# Design review: a minibinder for a Halomonas HK97 gp10 family phage protein

The target is an HK97 gp10 family phage protein from Halomonas.

Target sequence: MGLEIRGINATKIRLDNIVNRTNRSVYALMEQAAKEMKRRVELQTHLQTGALERSIRIRRLSRAGINGRTSYEVYVDPNARRNVRTRTGIKRQRVQTYAKRLETGEFSGLGKRSQEKNSSVRSMGASLSVGPGFFSRSAAFVKAIYRRKIELAAREAARRG

Starting binder sequence: MAKLILYDPETGEIIKEYKNVPYDKVNDAFSKFYKIMRNSDKPYKIKFYDGDDKEPDEFGIPKKKKQ

Modelled complex:
Amino acid sequence: MGLEIRGINATKIRLDNIVNRTNRSVYALMEQAAKEMKRRVELQTHLQTGALERSIRIRRLSRAGINGRTSYEVYVDPNARRNVRTRTGIKRQRVQTYAKRLETGEFSGLGKRSQEKNSSVRSMGASLSVGPGFFSRSAAFVKAIYRRKIELAAREAARRG
Amino acid sequence: MAKLILYDPETGEIIKEYKNVPYDKVNDAFSKFYKIMRNSDKPYKIKFYDGDDKEPDEFGIPKKKKQ
Repeated sequence: MGLEIRGINATKIRLDNIVNRTNRSVYALMEQAAKEMKRRVELQTHLQTGALERSIRIRRLSRAGINGRTSYEVYVDPNARRNVRTRTGIKRQRVQTYAKRLETGEFSGLGKRSQEKNSSVRSMGASLSVGPGFFSRSAAFVKAIYRRKIELAAREAARRG
Repeated sequence: MAKLILYDPETGEIIKEYKNVPYDKVNDAFSKFYKIMRNSDKPYKIKFYDGDDKEPDEFGIPKKKKQ
């Protein structure tokens, strides 16, 4: 009820506040949820050059006119590029294209740097791992933790009002 | 608690289901499903139910069959 996930694709997720009234606590929790989403994506995505980790962005989406509702979007920067060595030289590749393929598991296995990163992030917390679904898994985690917090904060605001 | 279902959207077949997943284990459940999806040519998807939600969030992208 308080937090919904929308517009899921391999490079973008939108977090919507669907409660009727908003207060400072709801705004803060929405921002915290978006920041946690970004942090978890950065920890859980594959590692080669680091371009993907550095390309994860947050933006706030405002809706005009209705109950002060706020949405956040966590996404891969569409302008981000990385250098890729090819047979004919170095070319620039869209990070979004790379991220989409990694999220879906199109490539098998983890490369050496990703395996080392995975060992590191697993030691940081039992719920963290590098690999496919890094956007999806992060969104599910954020919803599971923050939905109730936002819902309670919104109910508190309505009771005072 | 969460529920996760791995299924084939073309046939409706349930491939694997985890009921009553504690929220701190949700990521592990997803990782197991993505491993199955990565090793299959089938276009499996994941349904994620948070608590008593009647409508799931769905995840995954269909794969094309390998030659």

All structures and binding changes described here are computed predictions, not laboratory measurements.

## Design 1: Positions 34 and 59

The starting binder, the first baseline, receives two swaps: tyrosine 34 to arginine and phenylalanine 59 to leucine. Helical Tyr34 lies against the target's Pro132, Gly133 and Ser136, hydrogen bonding to the serine, while Phe59, on a strand, meets the target's Ile8 and Ser136.

This variant is a worse predicted binder than the baseline. No reliable complex emerges, perhaps because broad aromatic surfaces are lost, though neither swap can be singled out.

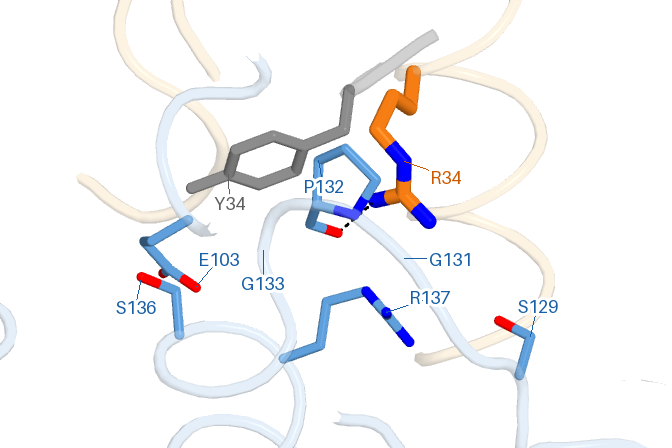
Tyrosine 34 to arginine near the target's Pro132, Gly133 and Ser136, with the old side chain gray, the new one orange and target residues blue. Only one of the repeated predictions is pictured each time, with dashes for its possible hydrogen bonds; the text follows the consensus of the predictions, so the two can differ.

## Design 2: Positions 23 and 59

The swaps are tyrosine 23 to tryptophan and phenylalanine 59 to valine. Tyr23, in the binder's helix, rests on the target's Ala144, and Phe59 covers its Ile8 and Ser136.

Relative to the baseline, the pair seems to disfavor complex formation in the model. The binder's placement is uncertain. Tryptophan may be too bulky, or valine too short.

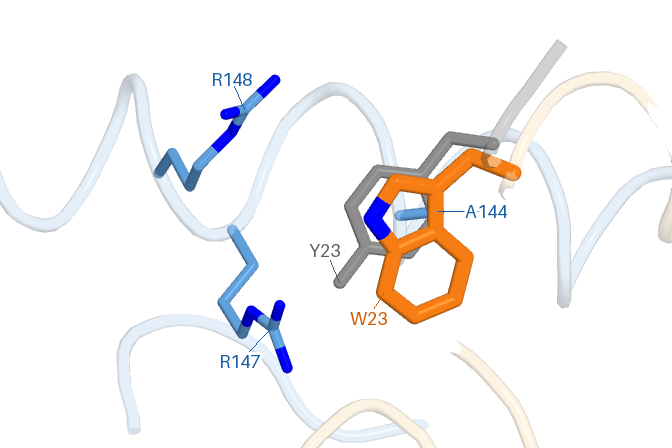
Tyrosine 23 to tryptophan near the target's Ala144, Arg147 and Arg148.

## Design 3: Positions 34 and 38

This design changes tyrosine 34 to leucine and arginine 38 to tyrosine. Tyr34 hydrogen bonds to the target's Ser136, and Arg38, a helical turn along, leans on the target's loop at Gly105.

Should the binder carry both swaps, its predicted affinity falls. There is no dependable structure to inspect, but leucine cannot make tyrosine's hydrogen bond, which may contribute.

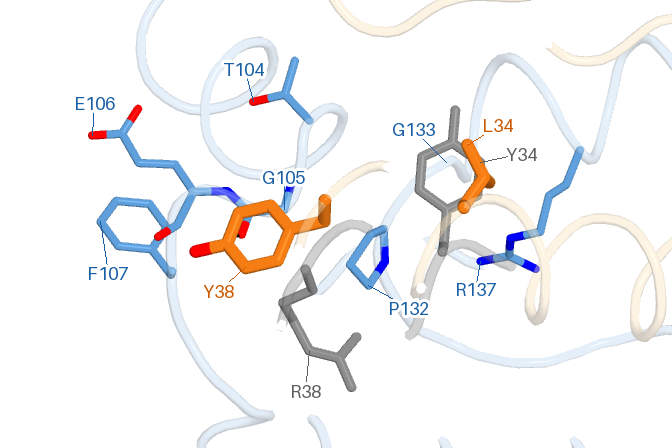
Tyrosine 34 to leucine and arginine 38 to tyrosine near the target's Gly105, Pro132 and Gly133.

## Design 4: Positions 38 and 57

Here the swaps are arginine 38 to leucine and aspartate 57 to leucine. Arg38 touches the target's Gly105. Asp57, on a strand, forms a salt bridge with the target's Lys143 but also sits near its like-charged Glu4.

With these leucines in place, predicted binding falls. The complex is not reliably modelled. Removing the repulsion also removes the salt bridge, possibly a poor trade.

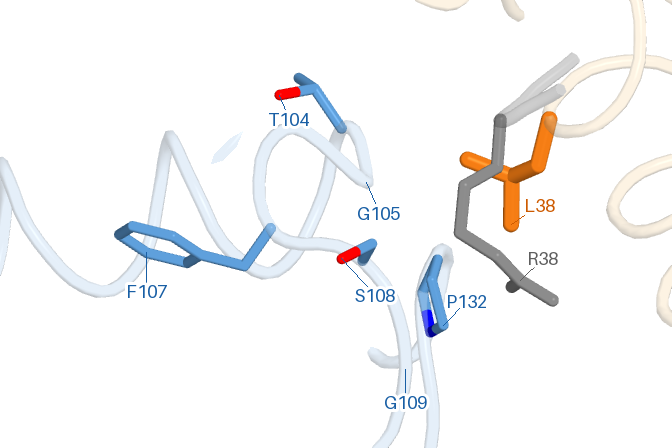
Arginine 38 to leucine near the target's Gly105, Phe107 and Ser108.

## Design 5: Positions 24 and 38

Two helix positions change: aspartate 24 to phenylalanine and arginine 38 to glutamine. Asp24 only grazes the target's Ser127, and Arg38 rests against its Gly105.

Once both swaps are made, binding is expected to increase, and this design becomes the baseline. Gln38 hydrogen bonds to the target backbone at Gly105 and Phe107, and the backbone of Phe24 bonds to the target's Ser127. The binder's Val26 also reaches the target's Ala140, and Ser31 bonds to its Arg137. A neutral amide plausibly suits exposed loop backbone, though the swaps share the credit.

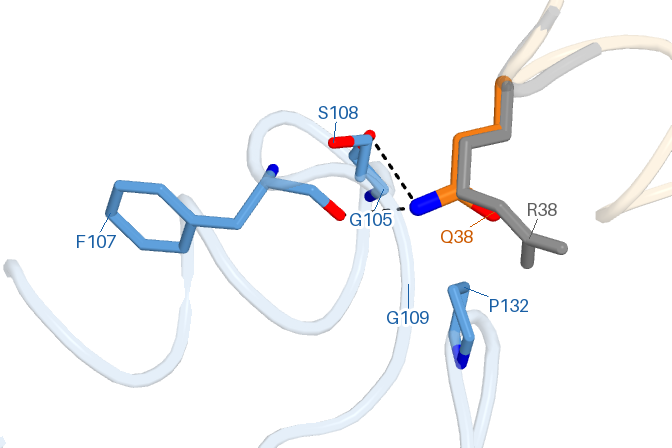
Arginine 38 to glutamine near the target's Gly105 and Phe107.

## Design 6: Positions 26 and 50

The swaps are valine 26 to glutamate and aspartate 50 to methionine. Helical Val26 touches the target's Ala140. Asp50, on a strand, holds the target's Arg147 through a salt bridge and a backbone hydrogen bond.

The variant is predicted to bind less well than the baseline. Met50 lies along the target's Lys143, Ala144 and Arg147, while Glu26 merely brushes Ala140, Phe141 and Ala144. The binder's Asn27 and Ser31 lose hydrogen bonds, though Asn27 gains another. A charge beside that nonpolar patch is a likely cost.

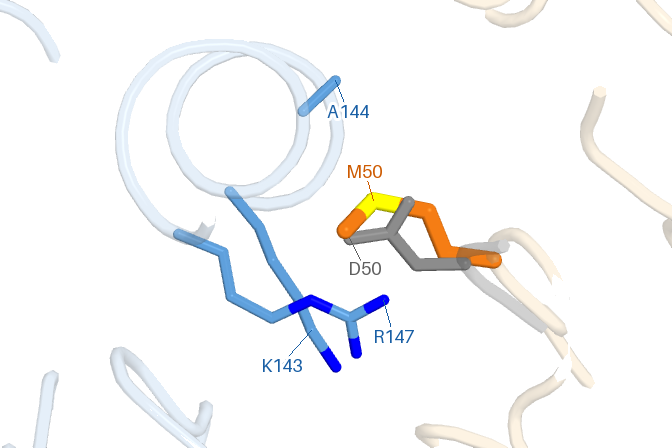
Aspartate 50 to methionine near the target's Lys143, Ala144 and Arg147.

## Design 7: Position 59

The only swap is phenylalanine 59 to tyrosine. In the baseline, this ring contacts the target's Ile5, Ile8, Ser136 and Ala140.

Tyrosine seems to leave modelled complex formation about the same, and the baseline stands. The ring keeps these contacts except Ile5, suggesting that the hydroxyl fits but adds little.

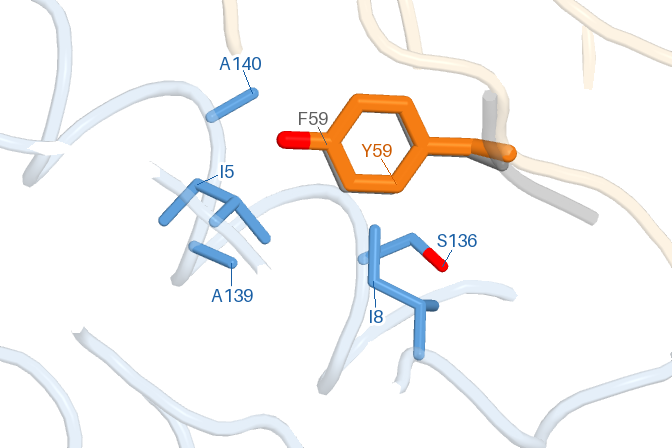
Phenylalanine 59 to tyrosine near the target's Ile5, Ile8, Ser136 and Ala140.

## Design 8: Position 61

This design changes isoleucine 61 to threonine in a binder loop that touches the target's Ala10 and Thr104.

Should the binder carry threonine, its predicted affinity rises, so the swap joins the baseline. Thr61 keeps only the Thr104 contact, and the binder's Asp50 gains a salt bridge with the target's Arg148. A smaller, polar residue may suit this loop, but the local contacts do not explain the gain.

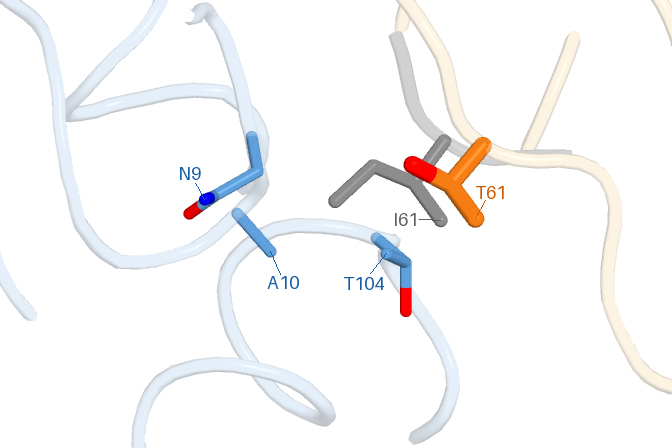
Isoleucine 61 to threonine near the target's Asn9, Ala10 and Thr104.

## Design 9: Positions 30 and 50

The swaps are phenylalanine 30 to tyrosine and aspartate 50 to glutamate. Phe30 extends from the binder's helix onto the target's Arg137 and Ala140, and Asp50 pairs with its Arg147 and Arg148.

With both in place, predicted binding falls sharply. No trustworthy arrangement appears. Each swap is conservative, but the added hydroxyl or the longer acid may not fit.

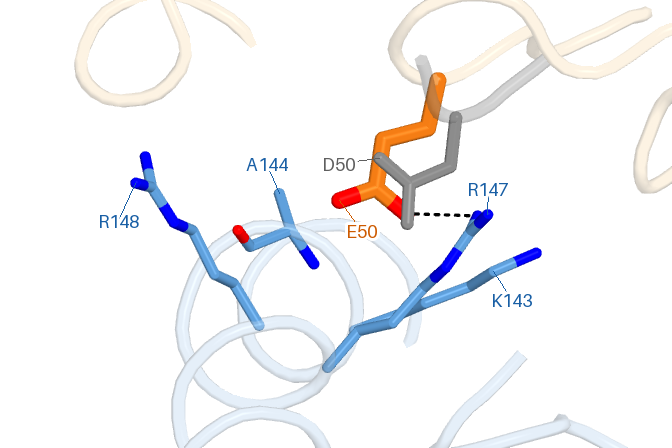
Aspartate 50 to glutamate near the target's Lys143, Arg147 and Arg148.

## Design 10: Positions 27 and 31

This design changes asparagine 27 to aspartate and serine 31 to asparagine, both in the helix. Asn27 hydrogen bonds to the target's Gln44, Arg137 and Ser127 backbone, and Ser31 to its Ser129 and Arg137.

Once these swaps are made, binding is expected to decrease greatly. The binder has no reliable placement. Aspartate lacks asparagine's hydrogen bond donor and asparagine is larger than serine, so either could upset the network.

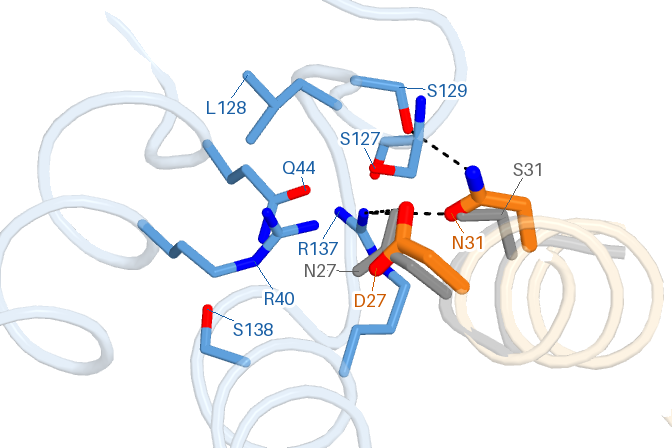
Asparagine 27 to aspartate and serine 31 to asparagine near the target's Gln44, Ser127, Ser129 and Arg137.

## Design 11: Position 30

Phenylalanine 30 to tyrosine now appears alone, altering the ring that lies on the target's Arg137 and Ala140.

The variant is a far worse predicted binder than the baseline, with no credible complex. The hydroxyl probably lacks room or a bonding partner. This swap could by itself account for design 9, leaving glutamate 50 unjudged.

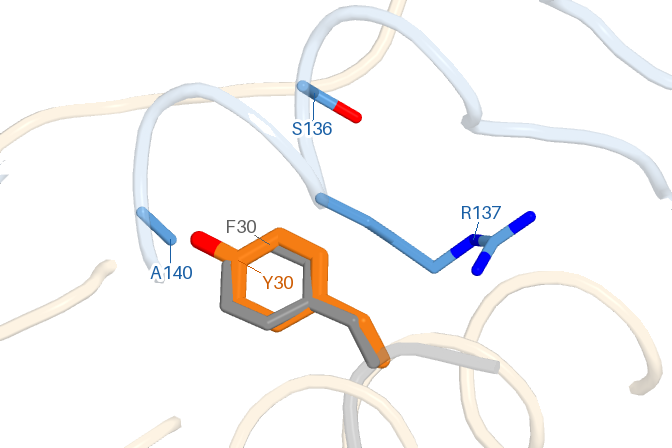
Phenylalanine 30 to tyrosine near the target's Ser136, Arg137 and Ala140.

## Design 12: Position 24

The swap is phenylalanine 24 to methionine, at a residue whose backbone hydrogen bonds to the target's Ser127.

Methionine seems to leave predicted complex formation essentially unaffected, and the baseline keeps phenylalanine. Met24 retains the bond and touches the target's Phe141. A backbone contact plausibly needs no aromatic ring.

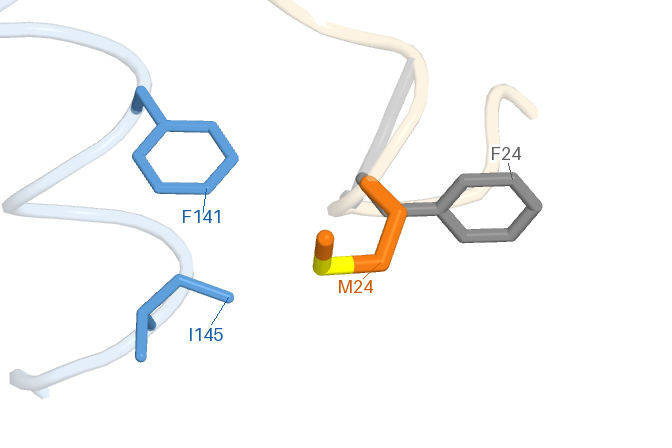
Phenylalanine 24 to methionine near the target's Phe141 and Ile145.

## Design 13: Positions 26 and 48

The swaps are valine 26 to leucine and phenylalanine 48 to leucine. Val26 from the helix and Phe48 from a strand both meet the target's Ala140.

Should the binder carry both, its predicted affinity falls. Each leucine still reaches Ala140, but the binder's Asp50 loses its salt bridge to the target's Arg148. Shape may matter here as well as hydrophobicity.

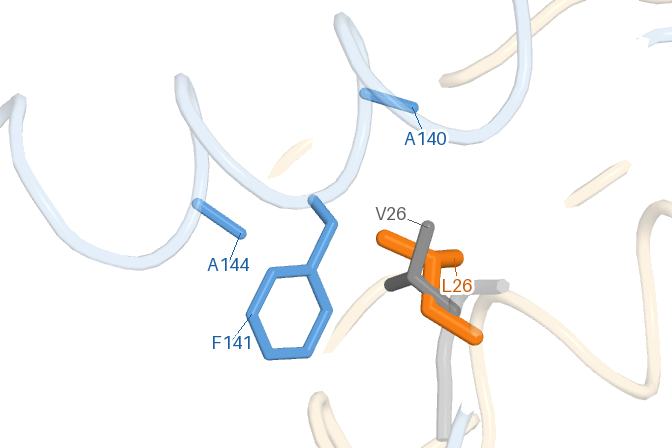
Valine 26 to leucine near the target's Ala140, Phe141 and Ala144.

## Design 14: Positions 37 and 50

This design changes methionine 37 to lysine and aspartate 50 to alanine. Helical Met37 has no consistent target partner, while Asp50 forms salt bridges with the target's Arg147 and Arg148.

With these swaps in place, predicted binding rises, and both enter the baseline. Lys37 makes no lasting contact either, and Ala50 touches the target's Lys143. The binder's Asp52 now pairs with the target's Arg147, Thr61 reaches its Ala10 and Lys63 its Gly105, while Tyr23 loses a hydrogen bond to its Arg148. A neighboring acid apparently substitutes for Asp50, though which swap helps is unresolved.

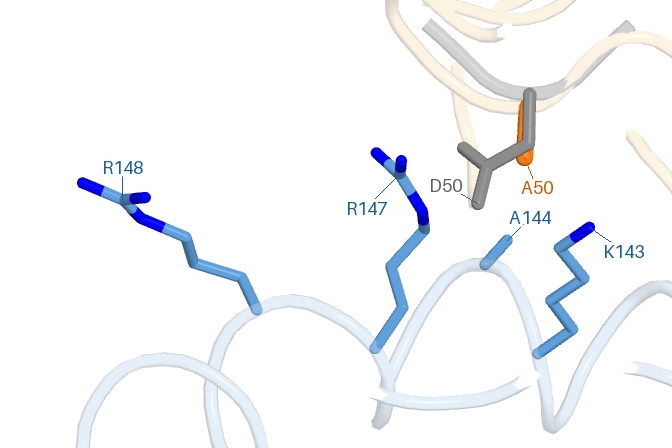
Aspartate 50 to alanine near the target's Lys143, Arg147 and Arg148.

## Design 15: Positions 31 and 38

The swaps are serine 31 to arginine and glutamine 38 to arginine. Ser31 hydrogen bonds to the target's Ser129 and Arg137, and Gln38 to its backbone at Gly105 and Phe107.

Once both arginines are present, binding is expected to decrease. Arg31 approaches the target's like-charged Arg122, and Arg38 only skims the loop. Repulsion and lost hydrogen bonds probably both contribute.

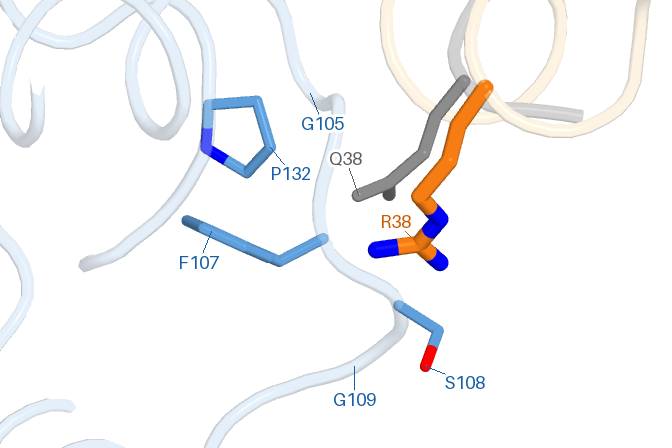
Glutamine 38 to arginine near the target's Gly105, Phe107, Ser108 and Gly109.

## Design 16: Positions 23 and 28

The helix swaps are tyrosine 23 to histidine and aspartate 28 to isoleucine. Tyr23 rests on the target's Ala144, and Asp28 lightly touches its Ala126 and Ser127.

The variant is predicted to bind about as well as the baseline, which stays. His23 keeps the Ala144 contact and adds a hydrogen bond to its backbone, while Ile28 settles against Ser127. These positions may be tolerant, or the effects may cancel.

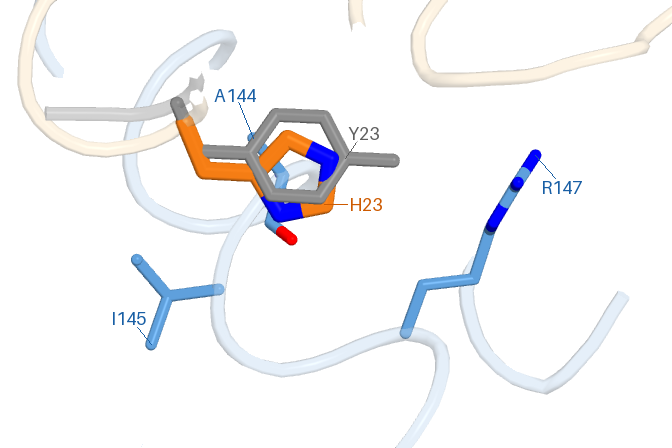
Tyrosine 23 to histidine near the target's Ala144, Ile145 and Arg147.

## Design 17: Positions 26 and 48

The swaps are valine 26 to methionine and phenylalanine 48 to leucine, at residues that share the target's Ala140.

Relative to the baseline, the pair seems to strongly disfavor modelled complex formation. Both still touch Ala140, and Met26 extends to the target's Ala144, but the binder's Ala50, Thr61 and Lys63 lose contacts. The longer side chain or the missing ring may shift how the binder sits.

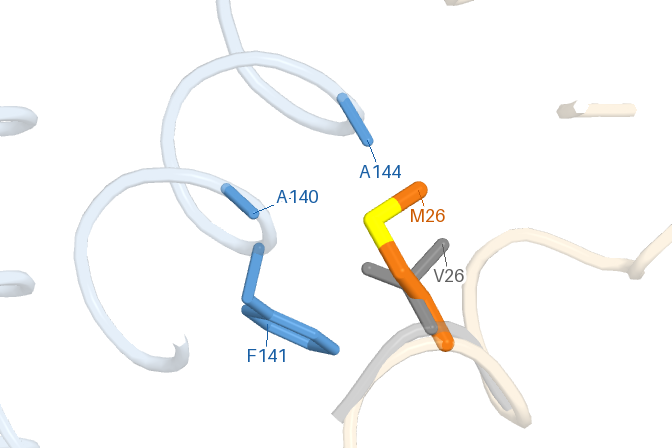
Valine 26 to methionine near the target's Ala140, Phe141 and Ala144.

## Design 18: Position 48

The single swap is phenylalanine 48 to valine, replacing a ring that contacts the target's Ala140.

Should the binder carry valine, its predicted affinity falls steeply. Val48 makes no persistent target contact, and the binder's Tyr34 loses its hold on the target's Ser136. The ring likely fills space that keeps the interface seated, consistent with both designs carrying leucine here.

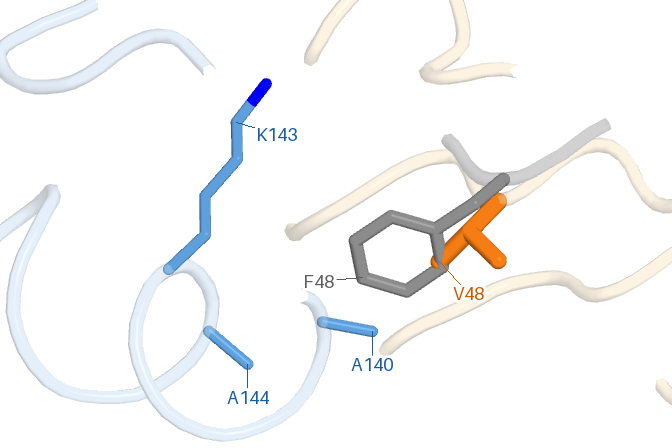
Phenylalanine 48 to valine near the target's Lys143, Ala140 and Ala144.

## What the predictions favor

The best binder is design 14, with a confidently modelled interface and far better predicted binding than the start. It carries aspartate 24 to phenylalanine, methionine 37 to lysine, arginine 38 to glutamine, aspartate 50 to alanine and isoleucine 61 to threonine.

Final binder sequence: MAKLILYDPETGEIIKEYKNVPYFKVNDAFSKFYKIKQNSDKPYKIKFYAGDDKEPDEFGTPKKKKQ

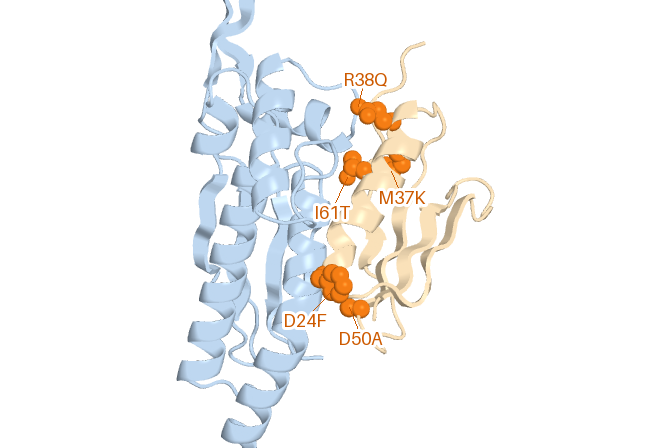
The whole final complex, with the target pale blue, the binder pale orange and side chains that differ from the start as orange spheres.

The predictions favor close nonpolar packing around the target's Ala140 by the binder's Val26, Phe30, Phe48 and Phe59. The clearest evidence, from single swaps, is against tyrosine at 30 and valine at 48. Position 59 accepts either phenylalanine or tyrosine.

Around this core, they favor neutral hydrogen bonding side chains: the binder's Asn27 and Ser31 at the target's Gln44, Ser127, Ser129 and Arg137, Tyr34 at its Ser136, and Gln38 at its loop backbone. The binder's Asp52, Asp53 and Asp57 complement the target's Lys143 and Arg147, so position 50 need not be acidic. Threonine is preferred to isoleucine at binder position 61, while 23, 24 and 28 appear to allow some variation.

Paired swaps give less certain grounds for avoiding charged or longer residues at binder position 26, acid at 27, larger residues at 31, and loss of the rings at 34 and 59.